The target is a DUF2283 domain-containing protein from Euryarchaeota.

Target sequence: MKVRYDPKADILYILIKEGEVLDTDEIDEDVWIEYGENGEIMGIEIWNAGEKVIMNALREIEKYTKGQKAKAY

Starting nanobody, numbered sequentially rather than by an antibody scheme: QLQLVESGGGLVQAGGSMRLSCAASGSIINFGMGWHRQAPGKQRELVAAIRSGRTYYDDSVKGRFTISRDNTKNTVYLQMNSLKVEDTAVYYCARFSYGRSDDSAYWGQGTQVTVSS

The predicted pose of the binder on its target:
Amino acid sequence: MKVRYDPKADILYILIKEGEVLDTDEIDEDVWIEYGENGEIMGIEIWNAGEKVIMNALREIEKYTKGQKAKAY
Amino acid sequence: QLQLVESGGGLVQAGGSMRLSCAASGSIINFGMGWHRQAPGKQRELVAAIRSGRTYYDDSVKGRFTISRDNTKNTVYLQMNSLKVEDTAVYYCARFSYGRSDDSAYWGQGTQVTVSS
Repeated sequence: MKVRYDPKADILYILIKEGEVLDTDEIDEDVWIEYGENGEIMGIEIWNAGEKVIMNALREIEKYTKGQKAKAY
Repeated sequence: QLQLVESGGGLVQAGGSMRLSCAASGSIINFGMGWHRQAPGKQRELVAAIRSGRTYYDDSVKGRFTISRDNTKNTVYLQMNSLKVEDTAVYYCARFSYGRSDDSAYWGQGTQVTVSS
């Protein structure tokens, strides 16, 4: 998972998977999920990203991508 | 595959106006779209962006440039007013997908804007 923040634009992007983005959905105000050809989540784009929004979005992404983390207990 | 074609660039006097157009071969309605520019010897920079009624402008162009889109024509516009010599660059239209400002996106070929004093 790679995170990029453009401080001038106040835009946060979270890359979950490399590949072509085919569709997006706005799941909340200023929050979009990007999907690949098999419906997998490719990334998240957040405009007007603030401390709270960035923190909350990262927590939700970690929950959703838990299966890609090989760190089981 | 999405294709983006910029048009509308050219030579203009300082203080003048110009409108750039970016025609898309496929739907852009659900994506972030942006105009970037690259001046000689500089890095490509995001100038303006639009997504779902939200807009962003770089401080160097605020109040002078306006980004807009016409979803029925799959076209994004950049209205540039009060142009300065510093605005001279190749302007690129992009559909955002990853790493917003300078990473992989669908890019057009660019259109040259030259502002003369």

All structures and binding effects here are computed predictions that only experiments could confirm.

## Trial 1

Is the nanobody's Y56F variant predicted to be better, worse or tied?

Result: Tied, so the starting design stays. In CDR2, phenylalanine rests against target K8 and A9 just as tyrosine does. The ring appears to supply this contact, with little help from the hydroxyl.

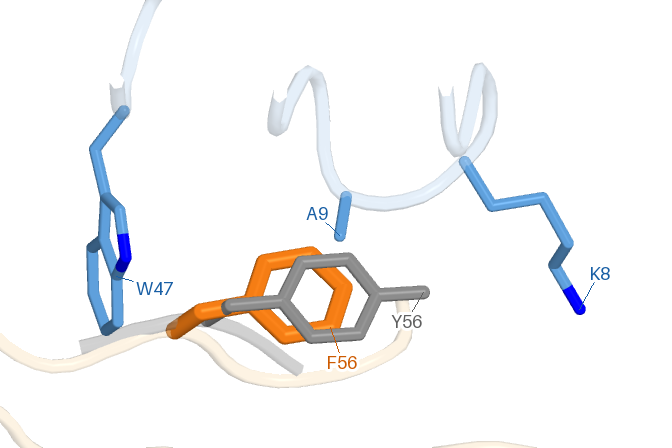
Y56F, with the old side chain in gray, the new one in orange and target K8, A9 and W47 in blue. These views use one predicted model apiece and draw its polar contacts as dashes; the text goes by what most predictions agree on, which may be fewer bonds.

## Trial 2

How would you characterise the predicted outcome of R51Y?

Result: Impaired binding. In CDR2, R51 forms a salt bridge with target E45, hydrogen-bonds to T24 and lies against W32 and W47. The tyrosine variant cannot be placed reliably on the target, which suggests that an aromatic ring is no substitute for arginine's charge and reach.

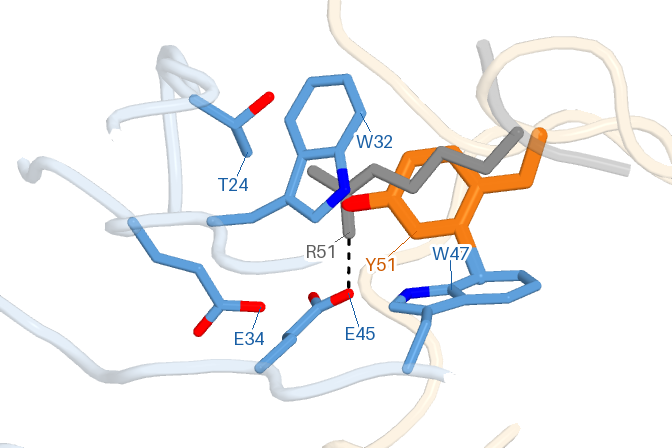
R51Y beside target T24, W32, E34, E45 and W47.

## Trial 3

Does predicted binding survive A49M intact?

Result: Yes, about unchanged, and the edit is not kept. A49 in CDR2 touches target W47, and the longer methionine also reaches I11. Binder F31 picks up target L22, while binder Y98 gains packing and a hydrogen bond with target D6. These added contacts leave the tie unexplained.

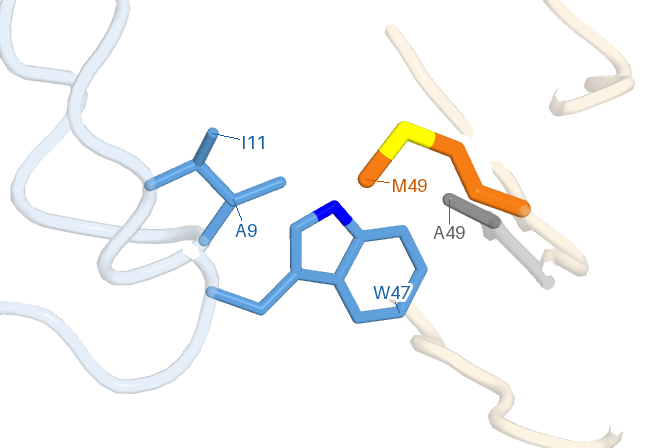
A49M near target A9, I11 and W47.

## Trial 4

Is modelled binding gained or reduced with F31L and S52R together?

Result: Reduced. Beforehand, F31 in CDR1 sits against target T24, and S52 in CDR2 only grazes target E26 and W32. The variant has no dependable binding arrangement. Losing the flat ring or introducing a long, charged side chain could be responsible, but the two edits cannot be separated.

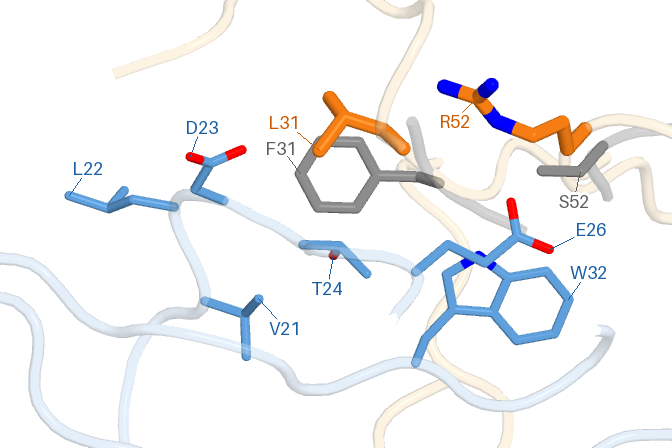
F31L and S52R with target V21 to T24, E26 and W32.

## Trial 5

What is the expected binding outcome of R100K?

Result: Probably unchanged binding, so arginine stays. In this design, neither residue at this CDR3 position holds a steady contact with the target, which may be why exchanging one positive charge for another matters little. Binder F31 gains contact with target V21, without evident benefit.

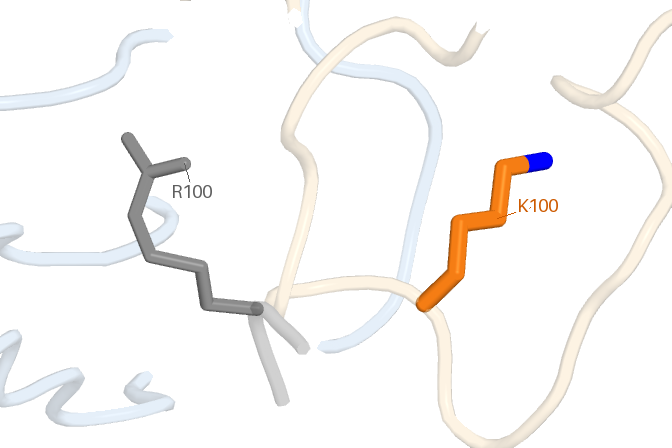
R100K, with the old binder laid onto the new pose and no target residue close enough to draw.

## Trial 6

Does R51T improve predicted binding to the target?

Result: No, it makes it worse, and the variant's placement is uncertain. Threonine is neutral and probably too short to replace arginine's links from CDR2 to target T24, W32, E45 and W47. Since tyrosine also falls short, this position seems to need length and positive charge together.

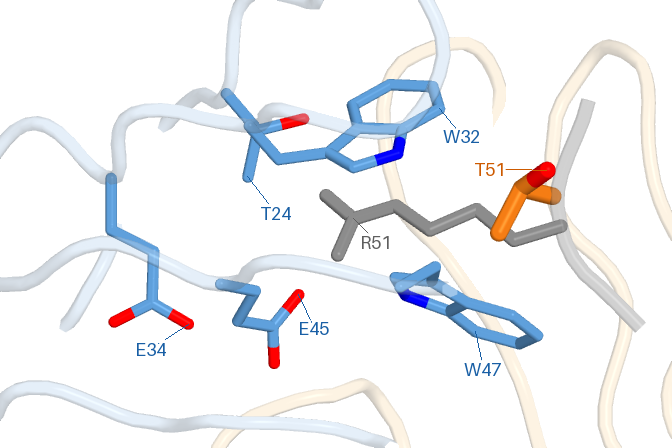
R51T with target T24, W32, E34, E45 and W47.

## Trial 7

Which tag fits the prediction for S104Y: better, worse or tie?

Result: Better, making this the best design so far. S104 in CDR3 has no lasting target contact, whereas tyrosine reaches the target loop at G19 and E20, plausibly helping by covering more surface.

Elsewhere, binder R51 adds a salt bridge to target E34, and binder S52 and S97 gain hydrogen bonds to target E26 and E34, respectively. Binder N30 loses its backbone hydrogen bond to target T24. The benefit may therefore extend beyond the new ring.

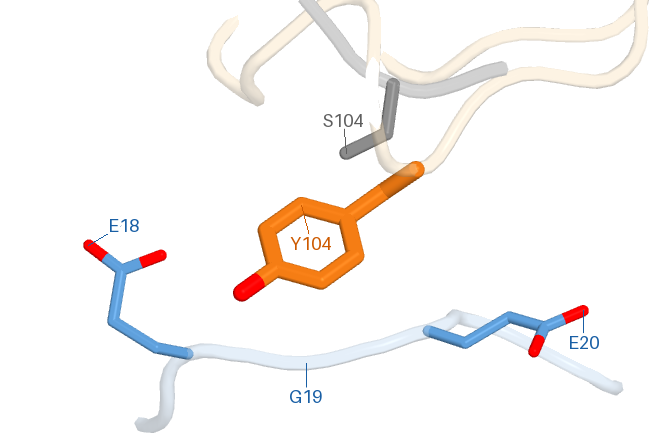
S104Y beside target E18, G19 and E20.

## Trial 8

How is binding expected to fare with R54P?

Result: It is impaired. R54 in CDR2 forms salt bridges with target E29 and D30 and touches W47 and N48. Proline contacts target W32 and W47 but offers the acidic loop no charge, a likely cause of the decline. Binder R51 also loses its salt bridge to target E34.

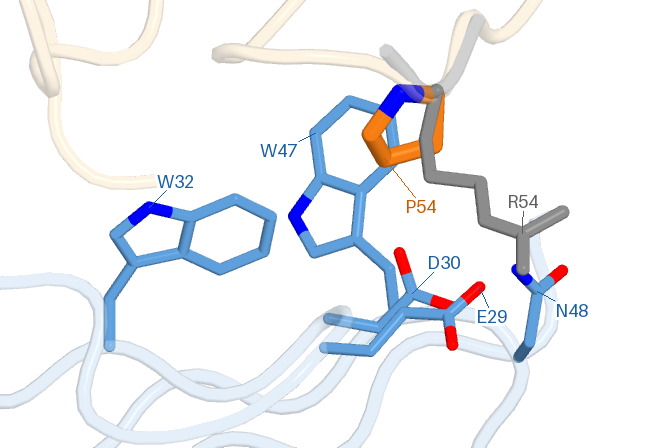
R54P among target E29, D30, W32, W47 and N48.

## Trial 9

Does modelled binding come through F31M intact?

Result: No, it weakens greatly. In the best design so far, F31 in CDR1 lies against target D23 and T24. With methionine, no trustworthy complex emerges. Both side chains are hydrophobic, so this target strand may favor a rigid, flat ring, a reading also consistent with the earlier pair containing F31L.

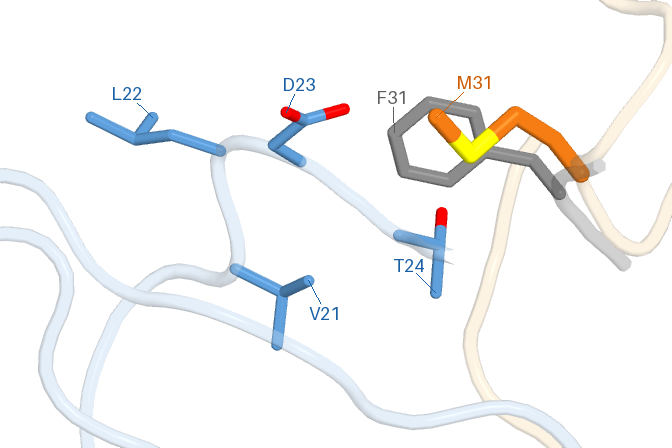
F31M beside target V21, L22, D23 and T24.

## Trial 10

Is predicted binding gained or reduced with R54M?

Result: Sharply reduced, with no reliable placement on the target. Methionine keeps much of arginine's length in CDR2 but cannot form its salt bridges to target E29 and D30. Taken with R54P, this points to the missing charge, since even a flexible neutral replacement does poorly.

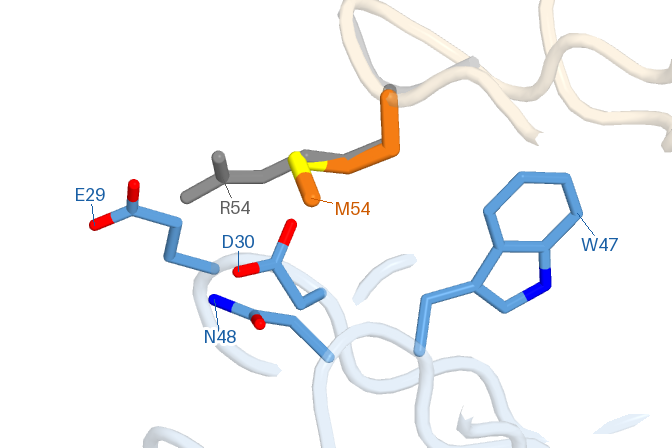
R54M near target E29, D30, W47 and N48.

## Trial 11

What is the expected outcome of combining D58Y and G99L?

Result: Probably diminished binding. Position 58 in CDR2 only brushes target K8 with either residue. G99 in CDR3 lightly meets target R4, Y13 and E45, while leucine presses against K2 to R4 and Y13 to L15.

Despite some new contacts elsewhere, binder S52 loses hydrogen bonds to target E26 and W32, and binder Y98 loses its backbone bond to target E45. Added bulk may shift the fit, though neither edit can be blamed alone.

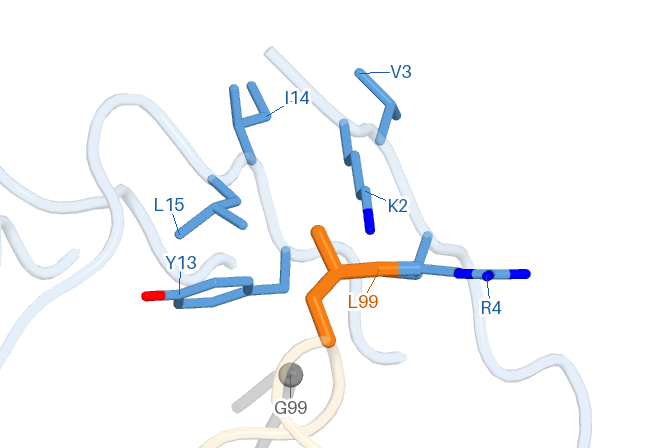
G99L with target K2 to R4 and Y13 to L15.

## Trial 12

Does G32L improve computed binding?

Result: Yes, and it joins S104Y in the best design so far. G32 in CDR1 makes no stable target contact, but leucine reaches target W47. Covering that broad ring with a hydrophobic side chain is a plausible source of the gain.

Nearby, binder Y56 also meets target W47, while binder R51 trades packing against W47 for packing against target E45. Binder Y98 gains a backbone hydrogen bond to target R4 and loses contact with A9.

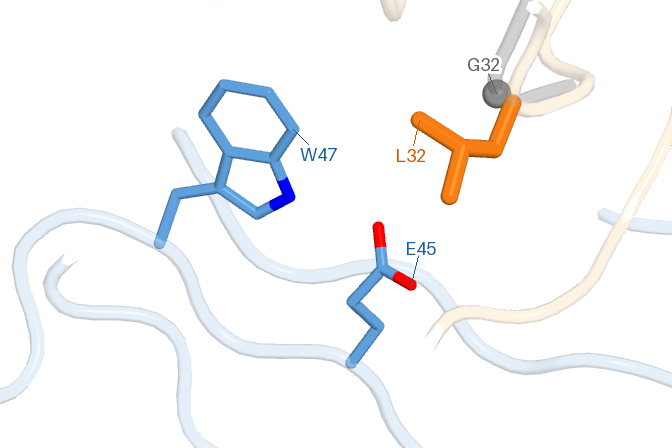
G32L beside target E45 and W47.

## Trial 13

Is the variant with Y98W and Y104S predicted to be better, worse or tied?

Result: Better, and both CDR3 edits are carried forward. Like tyrosine, W98 hydrogen-bonds to target D6 and, through its backbone, to E45, while touching D6 and I11. It gives up target R4 but extends over A9, E45 and W47.

Y104S restores the starting serine, exchanging packing against target G19 and E20 for a glancing contact with G19. The larger ring at position 98 could explain the improvement, but neither edit is tested alone on this design.

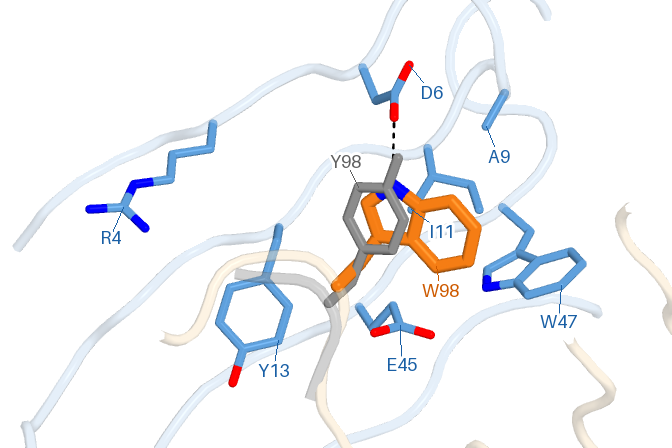
Y98W among target R4, D6, A9, I11, Y13, E45 and W47.

## Trial 14

How would you characterise modelled binding with N30M and G99I?

Result: Severely impaired. In CDR1, position 30 moves its contact from target T24 to D25. In CDR3, isoleucine meets target K2, R4, Y13 and L15 but lacks glycine's backbone hydrogen bond to R4. Binder S97 loses target Y13 and E34, and binder W98 loses its backbone bond to target E45. CDR3 seems disturbed, although either edit may contribute.

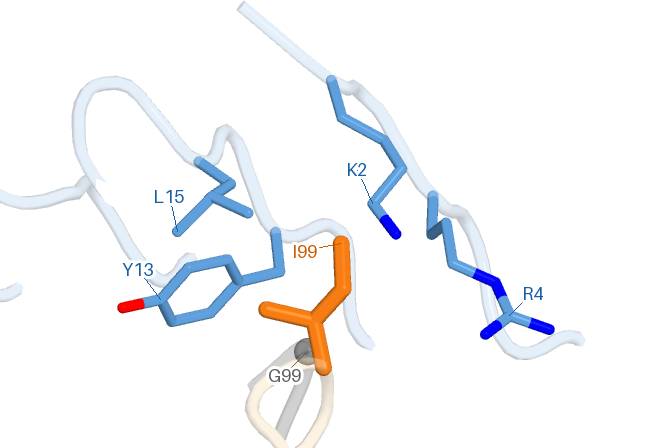
G99I near target K2, R4, Y13 and L15.

## Trial 15

Is binding expected to survive G99Q intact?

Result: No, it weakens greatly. Glutamine keeps the backbone hydrogen bond to target R4, touches Y13 and L15, and bonds to the backbone of G19. However, binder S52 loses its hydrogen bonds to target E26 and W32.

The contacts do not fully explain so large a drop. All three variants replacing G99 do worse, suggesting that CDR3 needs glycine's small size or backbone freedom here.

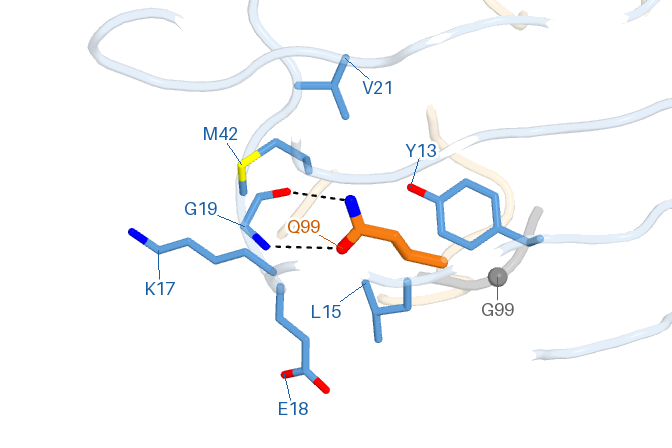
G99Q with target Y13, L15, K17 to G19, V21 and M42.

## Trial 16

Is computed binding gained or reduced with L32N?

Result: Neither; it is about the same, and leucine stays. This CDR1 position exchanges packing against target W47 for a hydrogen bond to E45. With an aromatic ring and a carboxylate both in reach, a hydrophobic side chain and a similarly sized polar one apparently serve equally well.

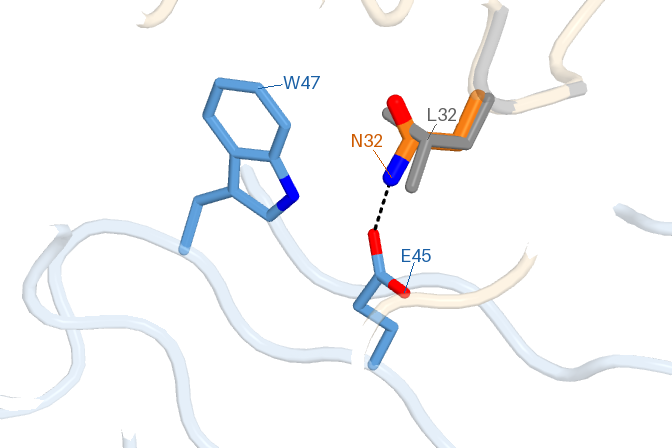
L32N beside target E45 and W47.

## Trial 17

What binding outcome is expected from S97P?

Result: Probably much diminished binding. S97 in CDR3 rests against target Y13 and hydrogen-bonds to E34, whereas proline only skims E34. Binder F31 also loses target L22. Proline has neither a hydroxyl nor a backbone NH to donate a hydrogen bond, and its ring may distort the loop.

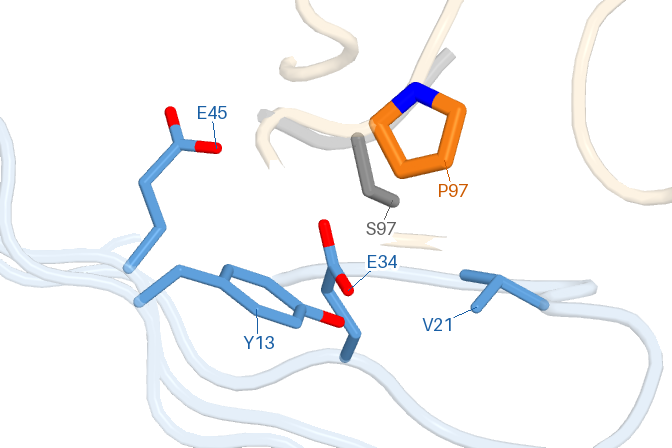
S97P near target Y13, V21, E34 and E45.

## Trial 18

Does W98K improve predicted binding to the target?

Result: No, it makes it far worse. Tryptophan's contacts with target D6, A9, I11, E45 and W47 disappear. Lysine instead lies against target Y13 and V21, with hydrogen bonds to R4, E34 and G19. Binder S97 also loses target Y13 and E34. Although the original site includes acidic residues, it appears to suit a broad ring better than a positive charge.

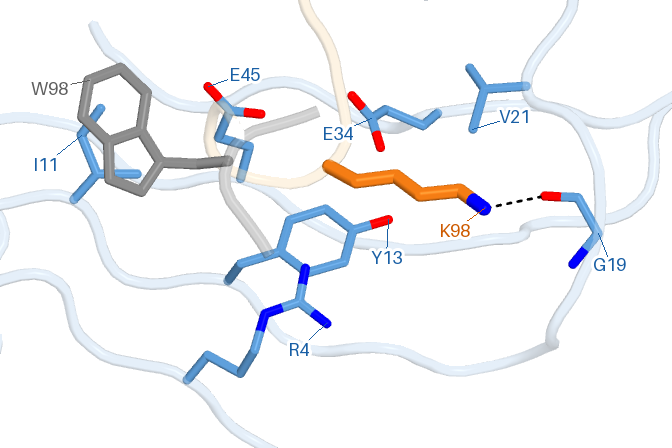
W98K among target R4, I11, Y13, G19, V21, E34 and E45.

## Trial 19

Which tag fits the prediction for R100L: better, worse or tie?

Result: Far worse, with no dependable bound arrangement. R100 in CDR3 lacks steady contacts in the starting design, but in the best design so far it lies against target Y13, L15 and V21. It also hydrogen-bonds to Y13 and the backbones of target K17, G19 and M42. Leucine's side chain cannot donate such bonds, which probably explains the loss.

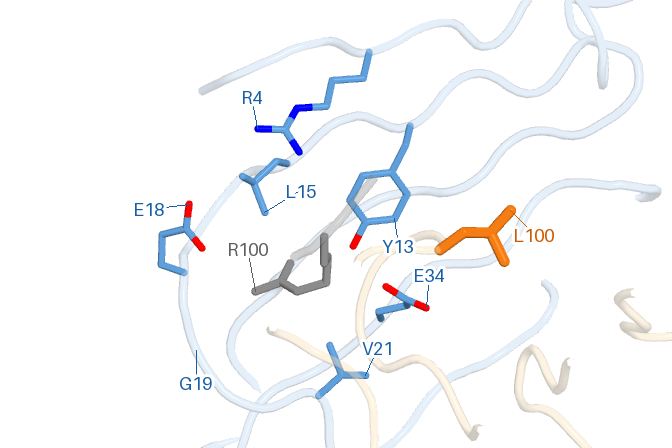
R100L laid onto the earlier design's pose, with target residues including Y13, L15, G19 and V21.

## What this target wants

The best design overall comes from trial 13. It differs from the start by G32L and Y98W and is predicted to bind far better.

Final sequence: QLQLVESGGGLVQAGGSMRLSCAASGSIINFLMGWHRQAPGKQRELVAAIRSGRTYYDDSVKGRFTISRDNTKNTVYLQMNSLKVEDTAVYYCARFSWGRSDDSAYWGQGTQVTVSS

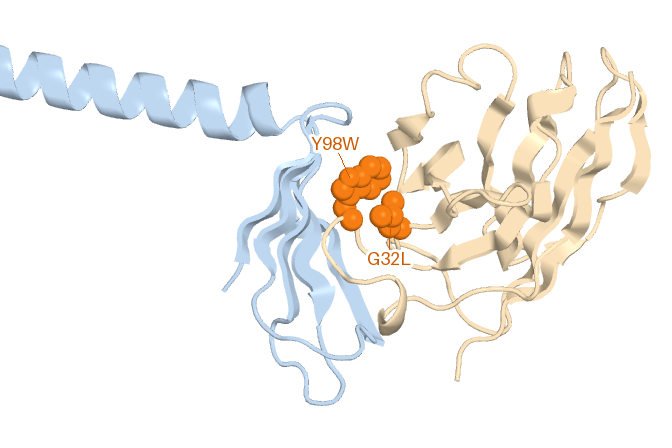
The final complex, with the target in pale blue, the binder in pale orange and the G32L and Y98W side chains as orange spheres.

The predictions favor arginine at three binder positions: R51 facing target E34 and E45, R54 facing the acidic loop at E29 and D30, and R100 donating hydrogen bonds to the target backbone. Lysine's tie at position 100 comes from a design where that residue is not engaged, so it may not carry over.

They also favor aromatic rings, with binder F31 along target L22 to T24 and binder W98 across target D6, A9, I11, E45 and W47. On either side of W98, the preferred residues are a hydrogen-bonding serine at 97 and glycine at 99. Binder position 32 does well with leucine reaching target W47 or asparagine reaching target E45. There is some latitude at binder positions 49 and 56, and tyrosine at 104 helps an earlier design without being needed in the best one.

The predictions argue against neutral replacements for the three arginines, removing the rings at 31 or 98, proline at 97 and bulk at 99. Extra contacts alone do not make a better design here, particularly when existing hydrogen bonds are lost along the way.